Student: This site on a DUF1637 domain-containing protein from Carnobacteriaceae is mostly strands, with exposed phenylalanines, valines and isoleucine. How can a helical minibinder cover that greasy surface while satisfying the polar groups around it?

The target: MGNIANQAGVCFSFDTFKTVKKVLAKSEKIDRHNHIGHQIVFVIVKGSVTVLLDGQEEHLLTPGTVLTFNGEHTIEAEANEHSEIFVTLIKE

The starting binder: NEEEGMSAEERRRWRESMAILAENLKAILDIIEANPPTPEMRRDLQEAYRLYERIRGGAPDARRALRELLAVLQRLAREQAAR

Backbone model:
Amino acid sequence: MGNIANQAGVCFSFDTFKTVKKVLAKSEKIDRHNHIGHQIVFVIVKGSVTVLLDGQEEHLLTPGTVLTFNGEHTIEAEANEHSEIFVTLIKE
Amino acid sequence: NEEEGMSAEERRRWRESMAILAENLKAILDIIEANPPTPEMRRDLQEAYRLYERIRGGAPDARRALRELLAVLQRLAREQAAR
């Protein structure tokens, strides 16, 4: 149990990193994008999300799972149910 | 040292940001640990917590420790997918 923000939005924003909480409805999508120059940590705390990296590599994420990848790769996602996620973007 | 070439204020903010980032990453490790790990994952978690402490404590190689922690997190993600 940690000090995680319960609201959607930017939780922390520094020159070195940013943490964003996203709340997704069932079937809601995160459109394909990237974050050049960052390392990305993607964590599901509620629900279930299917992620595609570079339009190909599929990852099913459930509570307690983590996905980390270099931001040079694209990510897109779709929530399989109501989901709550944290995305941490760490400047290289 | 990552602080070289910074003003005093920039160094303070950098250290603050690293400490907060470390706590954010620790919260993620705690979530992984609570979703019970395999024995292999437990070894990786021990390494990740050690790296967290080095980042939190402001070790001279904190940026390297952060890169290593992120690599361990990637290993944990693969181990979770494999079970």
């Amino acid at each position: 149990m940690g000090n995680i923000a319960n609201q959607a939005g930017v939780c922390f924003s520094f020159d070195t990193f940013k943490t964003v909480k996203k709340v997704l409805a069932k079937s809601e999508k995160i459109d394909r994008h990237n974050h050049i120059g960052h390392q990305i940590v993607f964590v599901i705390v509620k629900g279930s999300v299917t992620v595609l990296l570079d339009g190909q590599e599929e990852h099913l994420l459930t509570p307690g799972t983590v996905l980390t990848f270099n931001g040079e790769h694209t990510i897109e996602a779709e929530a399989n149910e109501h989901s709550e996620i944290f995305v941490t973007l760490i400047k290289e | 040292n990552e602080e070289e070439g910074m003003s005093a204020e920039e160094r303070r903010r950098w250290r603050e940001s690293m400490a907060i980032l470390a706590e954010n990453l620790k919260a993620i490790l705690d979530i992984i640990e609570a979703n019970p790990p395999t024995p292999e994952m437990r070894r990786d978690l021990q390494e990740a917590y050690r790296l967290y402490e080095r980042i939190r404590g402001g070790a001279p190689d904190a940026r390297r420790a952060l890169r290593e922690l992120l690599a361990v997190l990637q290993r944990l993600a693969r181990e979770q997918a494999a079970r």

Tutor: Every structure and binding effect here is computed, not measured. Each candidate is compared with the template, the best design so far.

Student: Binder N24 touches target F12, and L70 meets target Q39 and I90; R63 and L73 only graze the target. Is N24R with R63E, L70R and L73Q neutral for binding?

Tutor: No, it is predicted to be very detrimental, and no reliable pose emerges. Arginine may suit those nonpolar contacts badly, though four replacements share the blame.

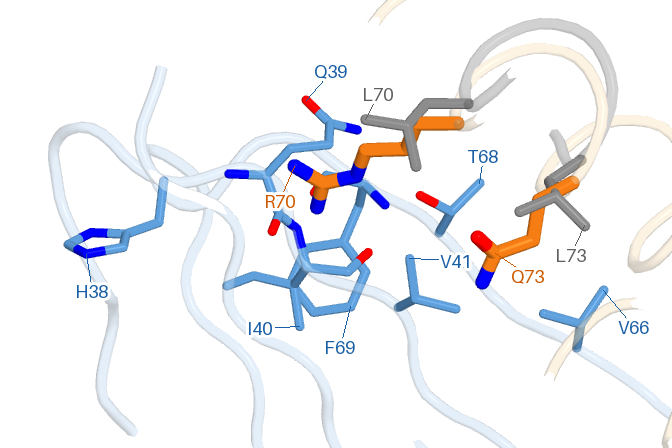
L70R and L73Q overlaid on the template pose near target Q39, V41 and T68, with old side chains gray, new ones orange and target residues blue. These views use one predicted model apiece and draw its polar contacts as dashes; the text follows the consensus of the predictions, so the two can differ.

Student: Binder L21 rests on target F17 and I90, while L73 brushes target V66 and T68. Might L21E with L73E bind more poorly?

Tutor: Yes, far poorer binding is expected, with no dependable docking. Burying carboxylates against hydrophobic groups probably costs too much lost hydration.

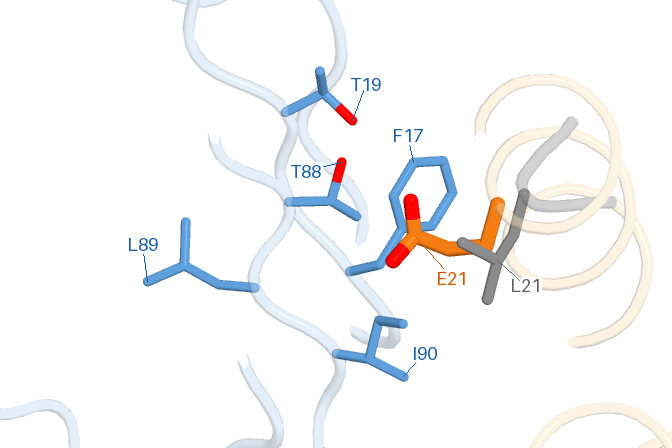
L21E overlaid on the template pose near target F17 and I90.

Student: Binder S17 touches target F14 and hydrogen-bonds to target T16; I28 covers target V43 and V66. Summarise the consequence of S17L with I28M.

Tutor: Greatly reduced predicted binding, and an uncertain placement. Leucine cannot make serine's hydrogen bond, and methionine may fit less neatly.

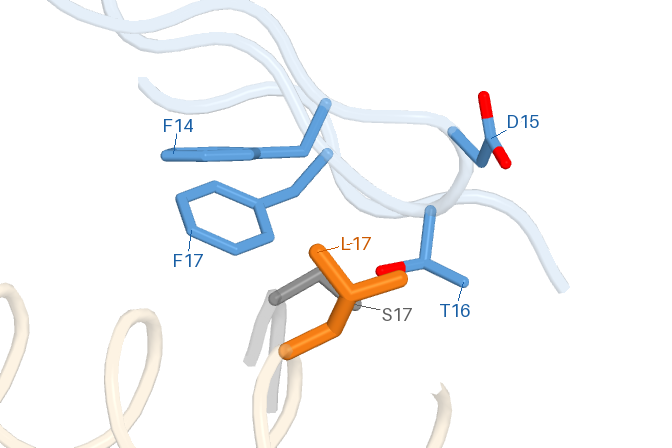
S17L beside target F14 and T16.

Student: Binder I20 sits against target F12, F14 and F17. Would binding be better or worse after I20L with L21K, I28G and L73D?

Tutor: Much worse, apparently: the model finds no convincing complex. Adding charges and deleting a side chain plausibly spoils the hydrophobic face.

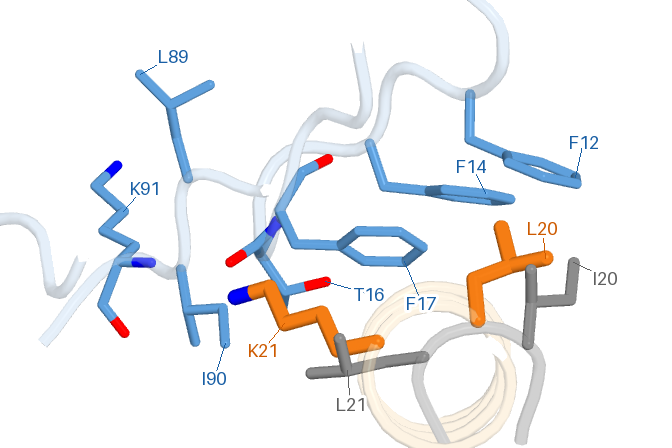
I20L and L21K overlaid on the template pose near target F14, F17 and I90.

Student: Binder R63 barely reaches target K91 and E92, and L73 is similarly marginal. Is binding preserved, improved or reduced following R63F with L73M?

Tutor: Sharply reduced in the prediction, without a trustworthy pose. Such faint contacts don't explain it.

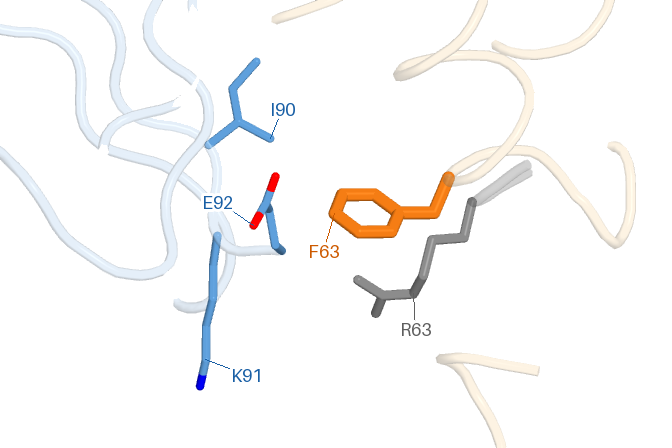
R63F near target K91 and E92.

Student: Is S17I with N24Q neutral, changing the binder's contacts with target F14, T16 and F12?

Tutor: No, it is computed to be highly detrimental, leaving the docking unresolved. Losing serine's hydroxyl may matter again, as may lengthening residue 24.

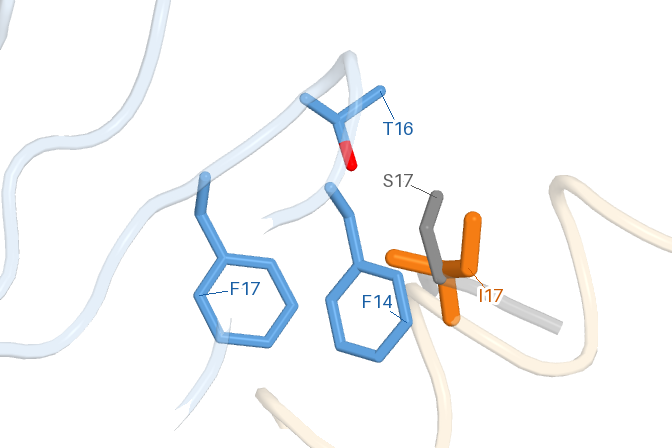
S17I beside target F14 and T16.

Student: Binder N35, in a loop, touches target G64. Might N35V with L21V, over target F17 and I90, weaken binding?

Tutor: Yes, it should bind far more poorly, and no clear pose forms. Valine may fall short of leucine's reach, although the loop replacement could contribute.

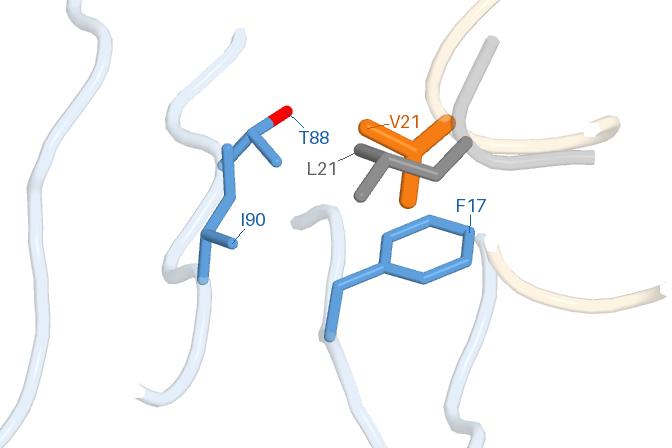
L21V near target F17 and I90.

Student: Binder I32 lies on target V66, which L73 also skims. Summarise the effect of I32H with L73V.

Tutor: Much weaker predicted binding, with no settled arrangement. Polar histidine may cover V66 badly, and valine favors helices less than leucine does.

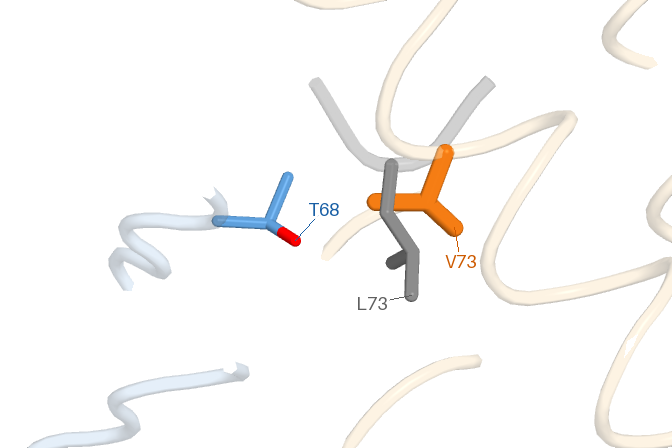
L73V near target T68.

Student: Binder E16 leans on target F14, and I20 on all three phenylalanines. Better or worse after E16I with I20L?

Tutor: Far worse, as modelled. Binder I16 has no stable contact, and L20 touches target M1, F14 and F17 but not F12. Binder R13 gains a salt bridge to target D15, yet S17 loses target F14 and N24 trades target F12 for F17. Disturbed aromatic packing probably outweighs the gains.

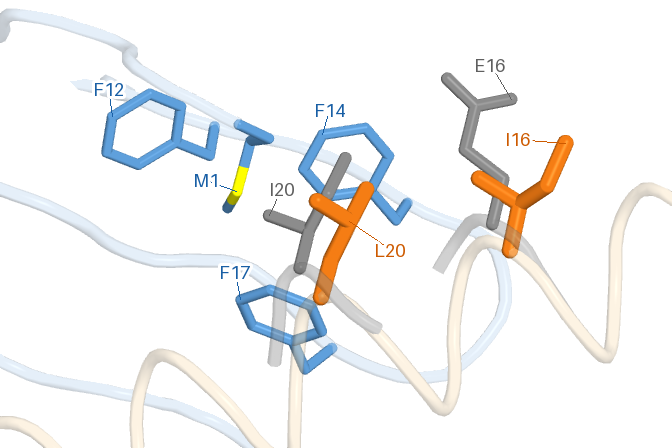
I20L and E16I near target F12, F14 and F17.

Student: Binder R13 has no steady partner, while L70 meets target Q39 and I90. Is binding preserved, improved or reduced by R13L with L70D?

Tutor: Heavily reduced, the prediction says, with no credible pose. Short, charged aspartate seems a poor substitute for leucine against I90.

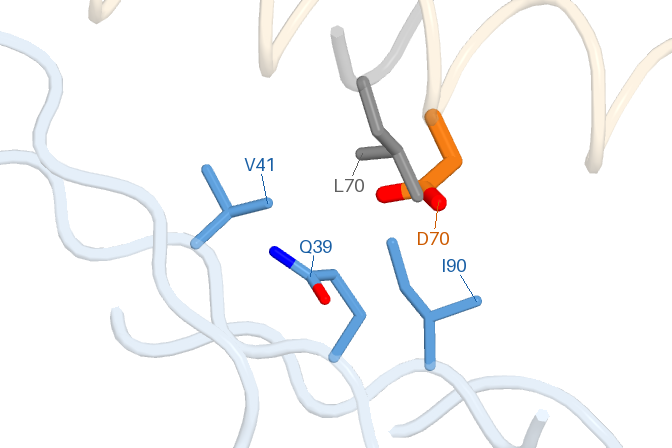
L70D near target Q39, V41 and I90.

Student: Binder I31 touches target G64; Q46, in the second helix, makes no lasting contact. Is I31L with Q46A neutral?

Tutor: No, it is predicted to be beneficial, and this candidate becomes the template. Binder L31 only grazes target V43, V45 and G64, and A46 stays uninvolved. Contacts explain little, but both replacements may stabilize their helices.

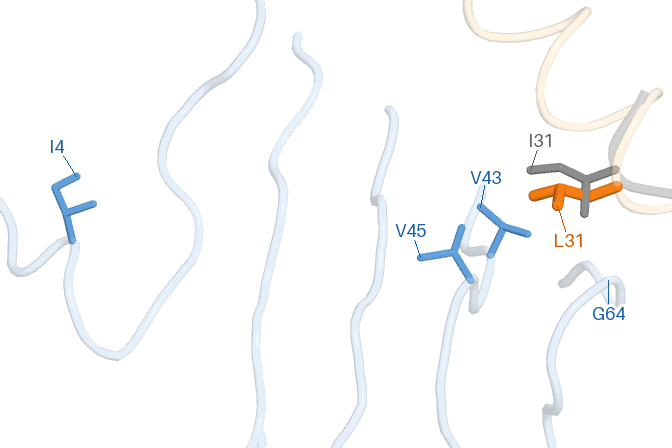
I31L near target V43, V45 and G64.

Student: Might I20Y, at the target's phenylalanines, with L70Y, at target Q39 and I90, bind more poorly?

Tutor: Yes, much poorer binding is expected, and the binder shifts. Its Y70 contacts target F17, V41, T88 and I90, hydrogen-bonding to T88, but Y20 leaves the phenylalanines for target C11. Binder E16, S17 and Q80 lose contacts too. The rings probably crowd the original fit.

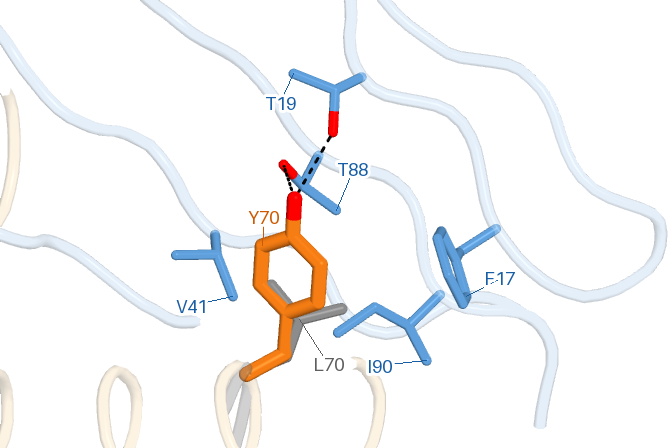
L70Y near target F17, T88 and I90, with the old binder overlaid on the new pose.

Student: Binder S17 now touches target F14 and F17 while bonding to T16, and A77 meets target V66. Summarise S17N with A77L.

Tutor: Greatly reduced binding is predicted, with no firm placement. Asparagine can hydrogen-bond, so the trouble may be extra bulk at either position.

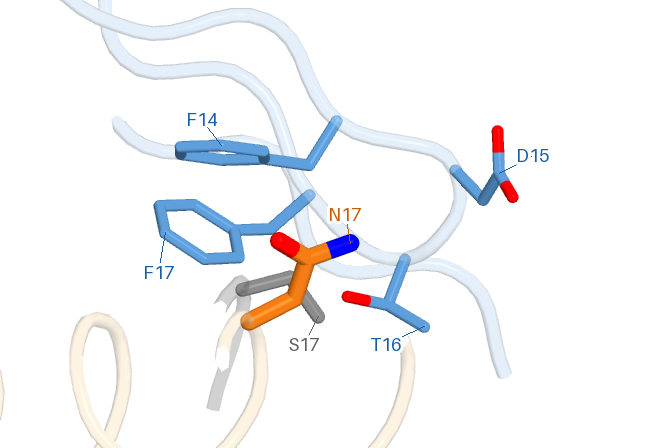
S17N beside target F14, T16 and F17.

Student: Binder E16 meets target F14 and L21 meets target F17 and I90; L31 skims target V43, V45 and G64, and L66 target I90. Better or worse after E16R, L21F, L31F and L66R?

Tutor: Much worse, apparently, with no reliable modelled complex. Larger rings and added positive charge are both suspects.

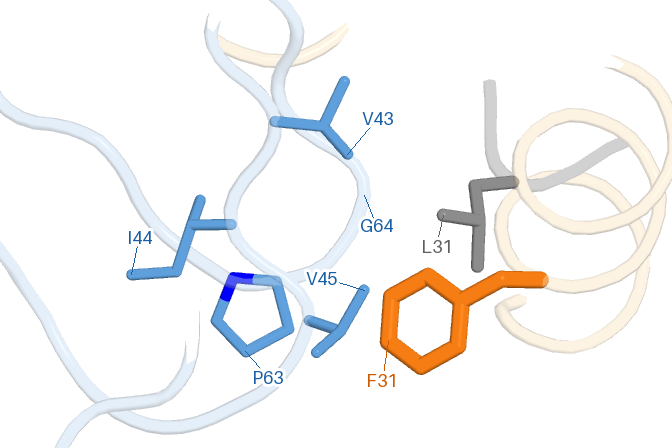
L31F near target V43, V45 and G64.

Student: Binder N24 now just brushes target F12 and T19, and I28 covers target V43 and V66. Is binding preserved, improved or reduced following N24V with I28V?

Tutor: Improved, by prediction, so both enter the template. Binder V24 settles against target F12, while V28 keeps only target V66. A compact nonpolar group plausibly suits F12 better than asparagine, arginine or glutamine, though neither valine is assessed alone.

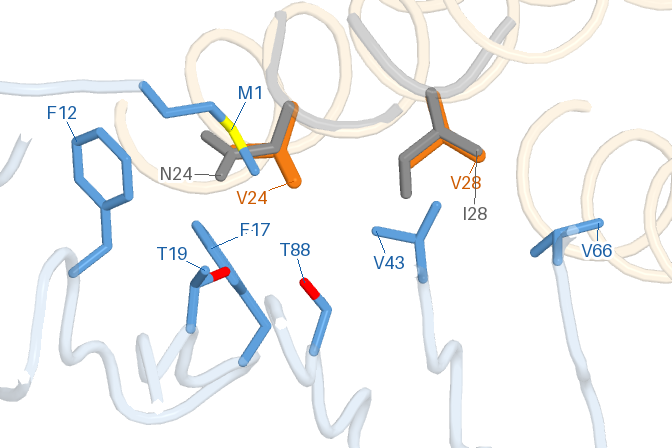
I28V and N24V near target F12, V43 and V66.

Student: Binder W14 grazes target T16, and N35 touches target G64. Is W14F with N35H neutral?

Tutor: Yes, about neutral in the model, so the template stays. Binder F14 rests on target T16, while H35 touches target P63 and G64 and hydrogen-bonds to P63's backbone. Binder R63 also bonds to target K91's backbone. These edge contacts may merely replace equally good ones with water.

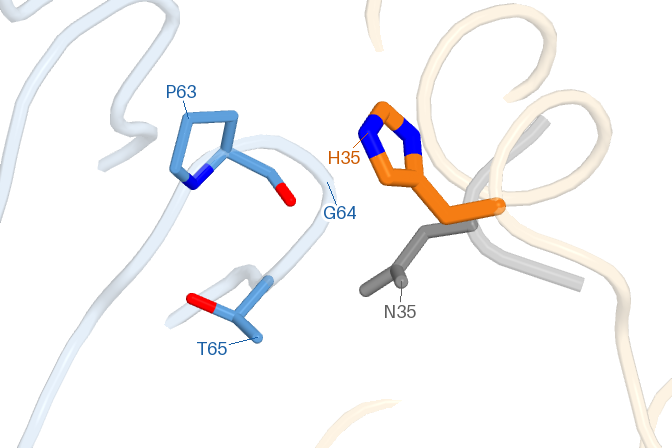
N35H beside target P63 and G64.

Student: Binder Q80 touches target T65 and hydrogen-bonds to the backbone of target G64 and V66. S17 bonds to target T16, L66 skims target I90, and A27 has no steady partner. Might S17D, A27L, L66E and Q80P together bind more poorly?

Tutor: Yes, far poorer binding is expected, without a believable pose. Proline cannot make glutamine's bonds and disrupts helices, while aspartate may repel target D15.

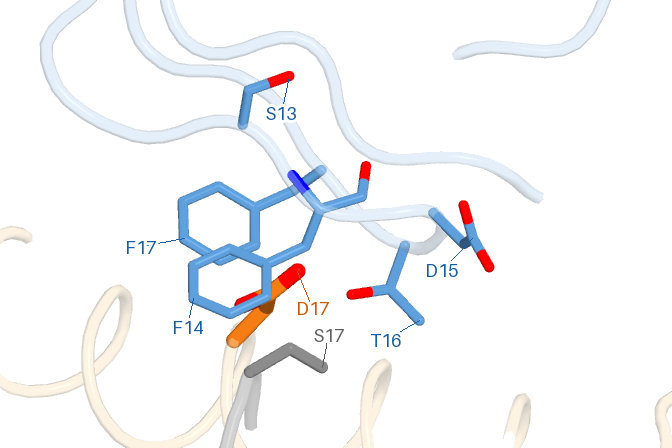
S17D overlaid on the template pose near target D15 and T16.

Student: Binder W14 grazes target T16, I20 meets the three phenylalanines, N35 touches target G64, and A77 target V66. Summarise W14Y, I20A, N35H and A77G together.

Tutor: Enhanced predicted binding, and all four join the template. Binder Y14 rests on target T16, A20 keeps target F14 and F17, H35 bonds to target P63's backbone, and G77 barely reaches target V66. Binder R13 forms a salt bridge with target D15, whose backbone now bonds to binder S17. Smaller side chains may let the helices seat better, but no replacement earns individual credit.

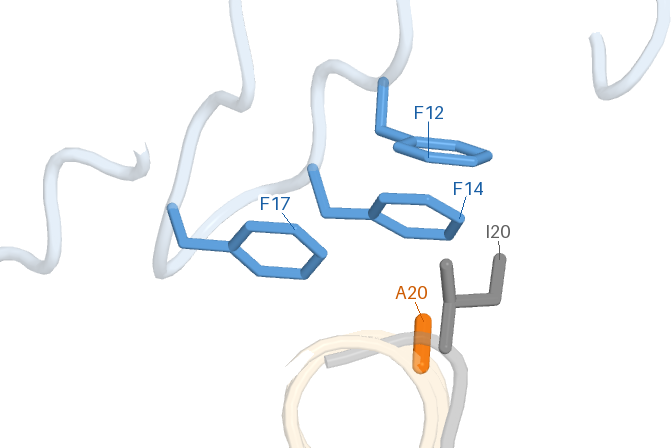
I20A near target F12, F14 and F17.

Student: Binder R13 now pairs with target D15, and L21 still covers target F17 and I90. Better or worse after R13H with L21Y?

Tutor: Far worse, apparently, with no dependable predicted docking. Histidine probably gives up the salt bridge, and tyrosine may not fit leucine's space.

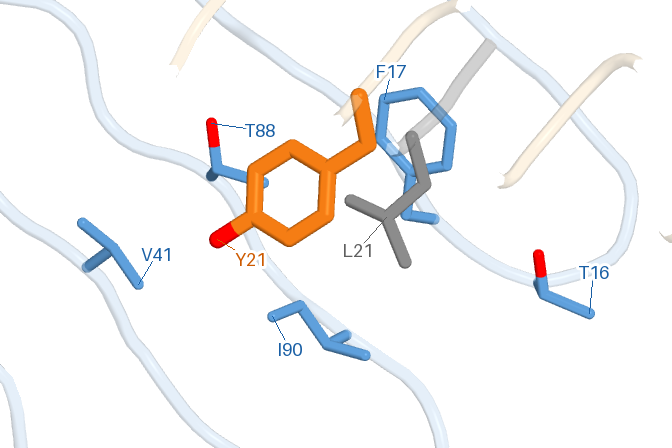
L21Y near target F17, T88 and I90.

Student: Which design is best overall?

Tutor: The one carrying W14Y, I20A, N24V, I28V, I31L, N35H, Q46A and A77G. Its modelled interface is confident, and it is predicted to bind far better than the starting design.

Its sequence: NEEEGMSAEERRRYRESMAALAEVLKAVLDLIEAHPPTPEMRRDLAEAYRLYERIRGGAPDARRALRELLAVLQRLGREQAAR

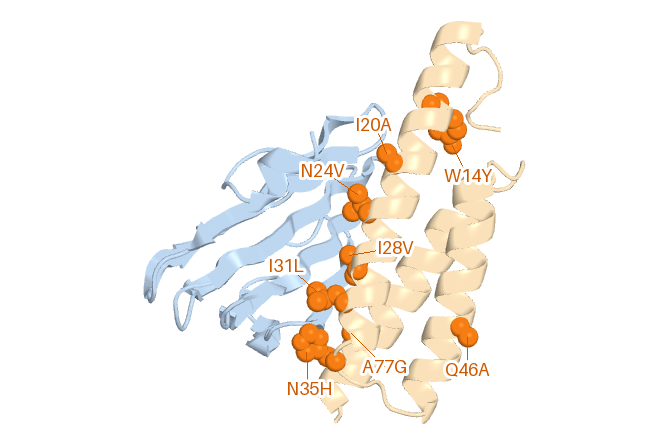
The whole final complex, with the target pale blue, the binder pale orange and side chains that differ from the start as orange spheres.

Student: What does this target want from a binder?

Tutor: The predictions favor compact nonpolar side chains: binder A20 and V24 against the target's phenylalanines, L21 on target F17 and I90, L70 on target Q39 and I90, and V28 and I32 on target V66. Around these, they favor polar partners: binder R13 for target D15, a small S17 for target D15 and T16, and Q80 for the backbone of target G64 and V66.

They disfavor charges or large rings on the hydrophobic face, bulkier residues at binder position 17, and replacing binder L21, L70 or even the lightly touching L73. Since every candidate combines replacements, these preferences remain inferences.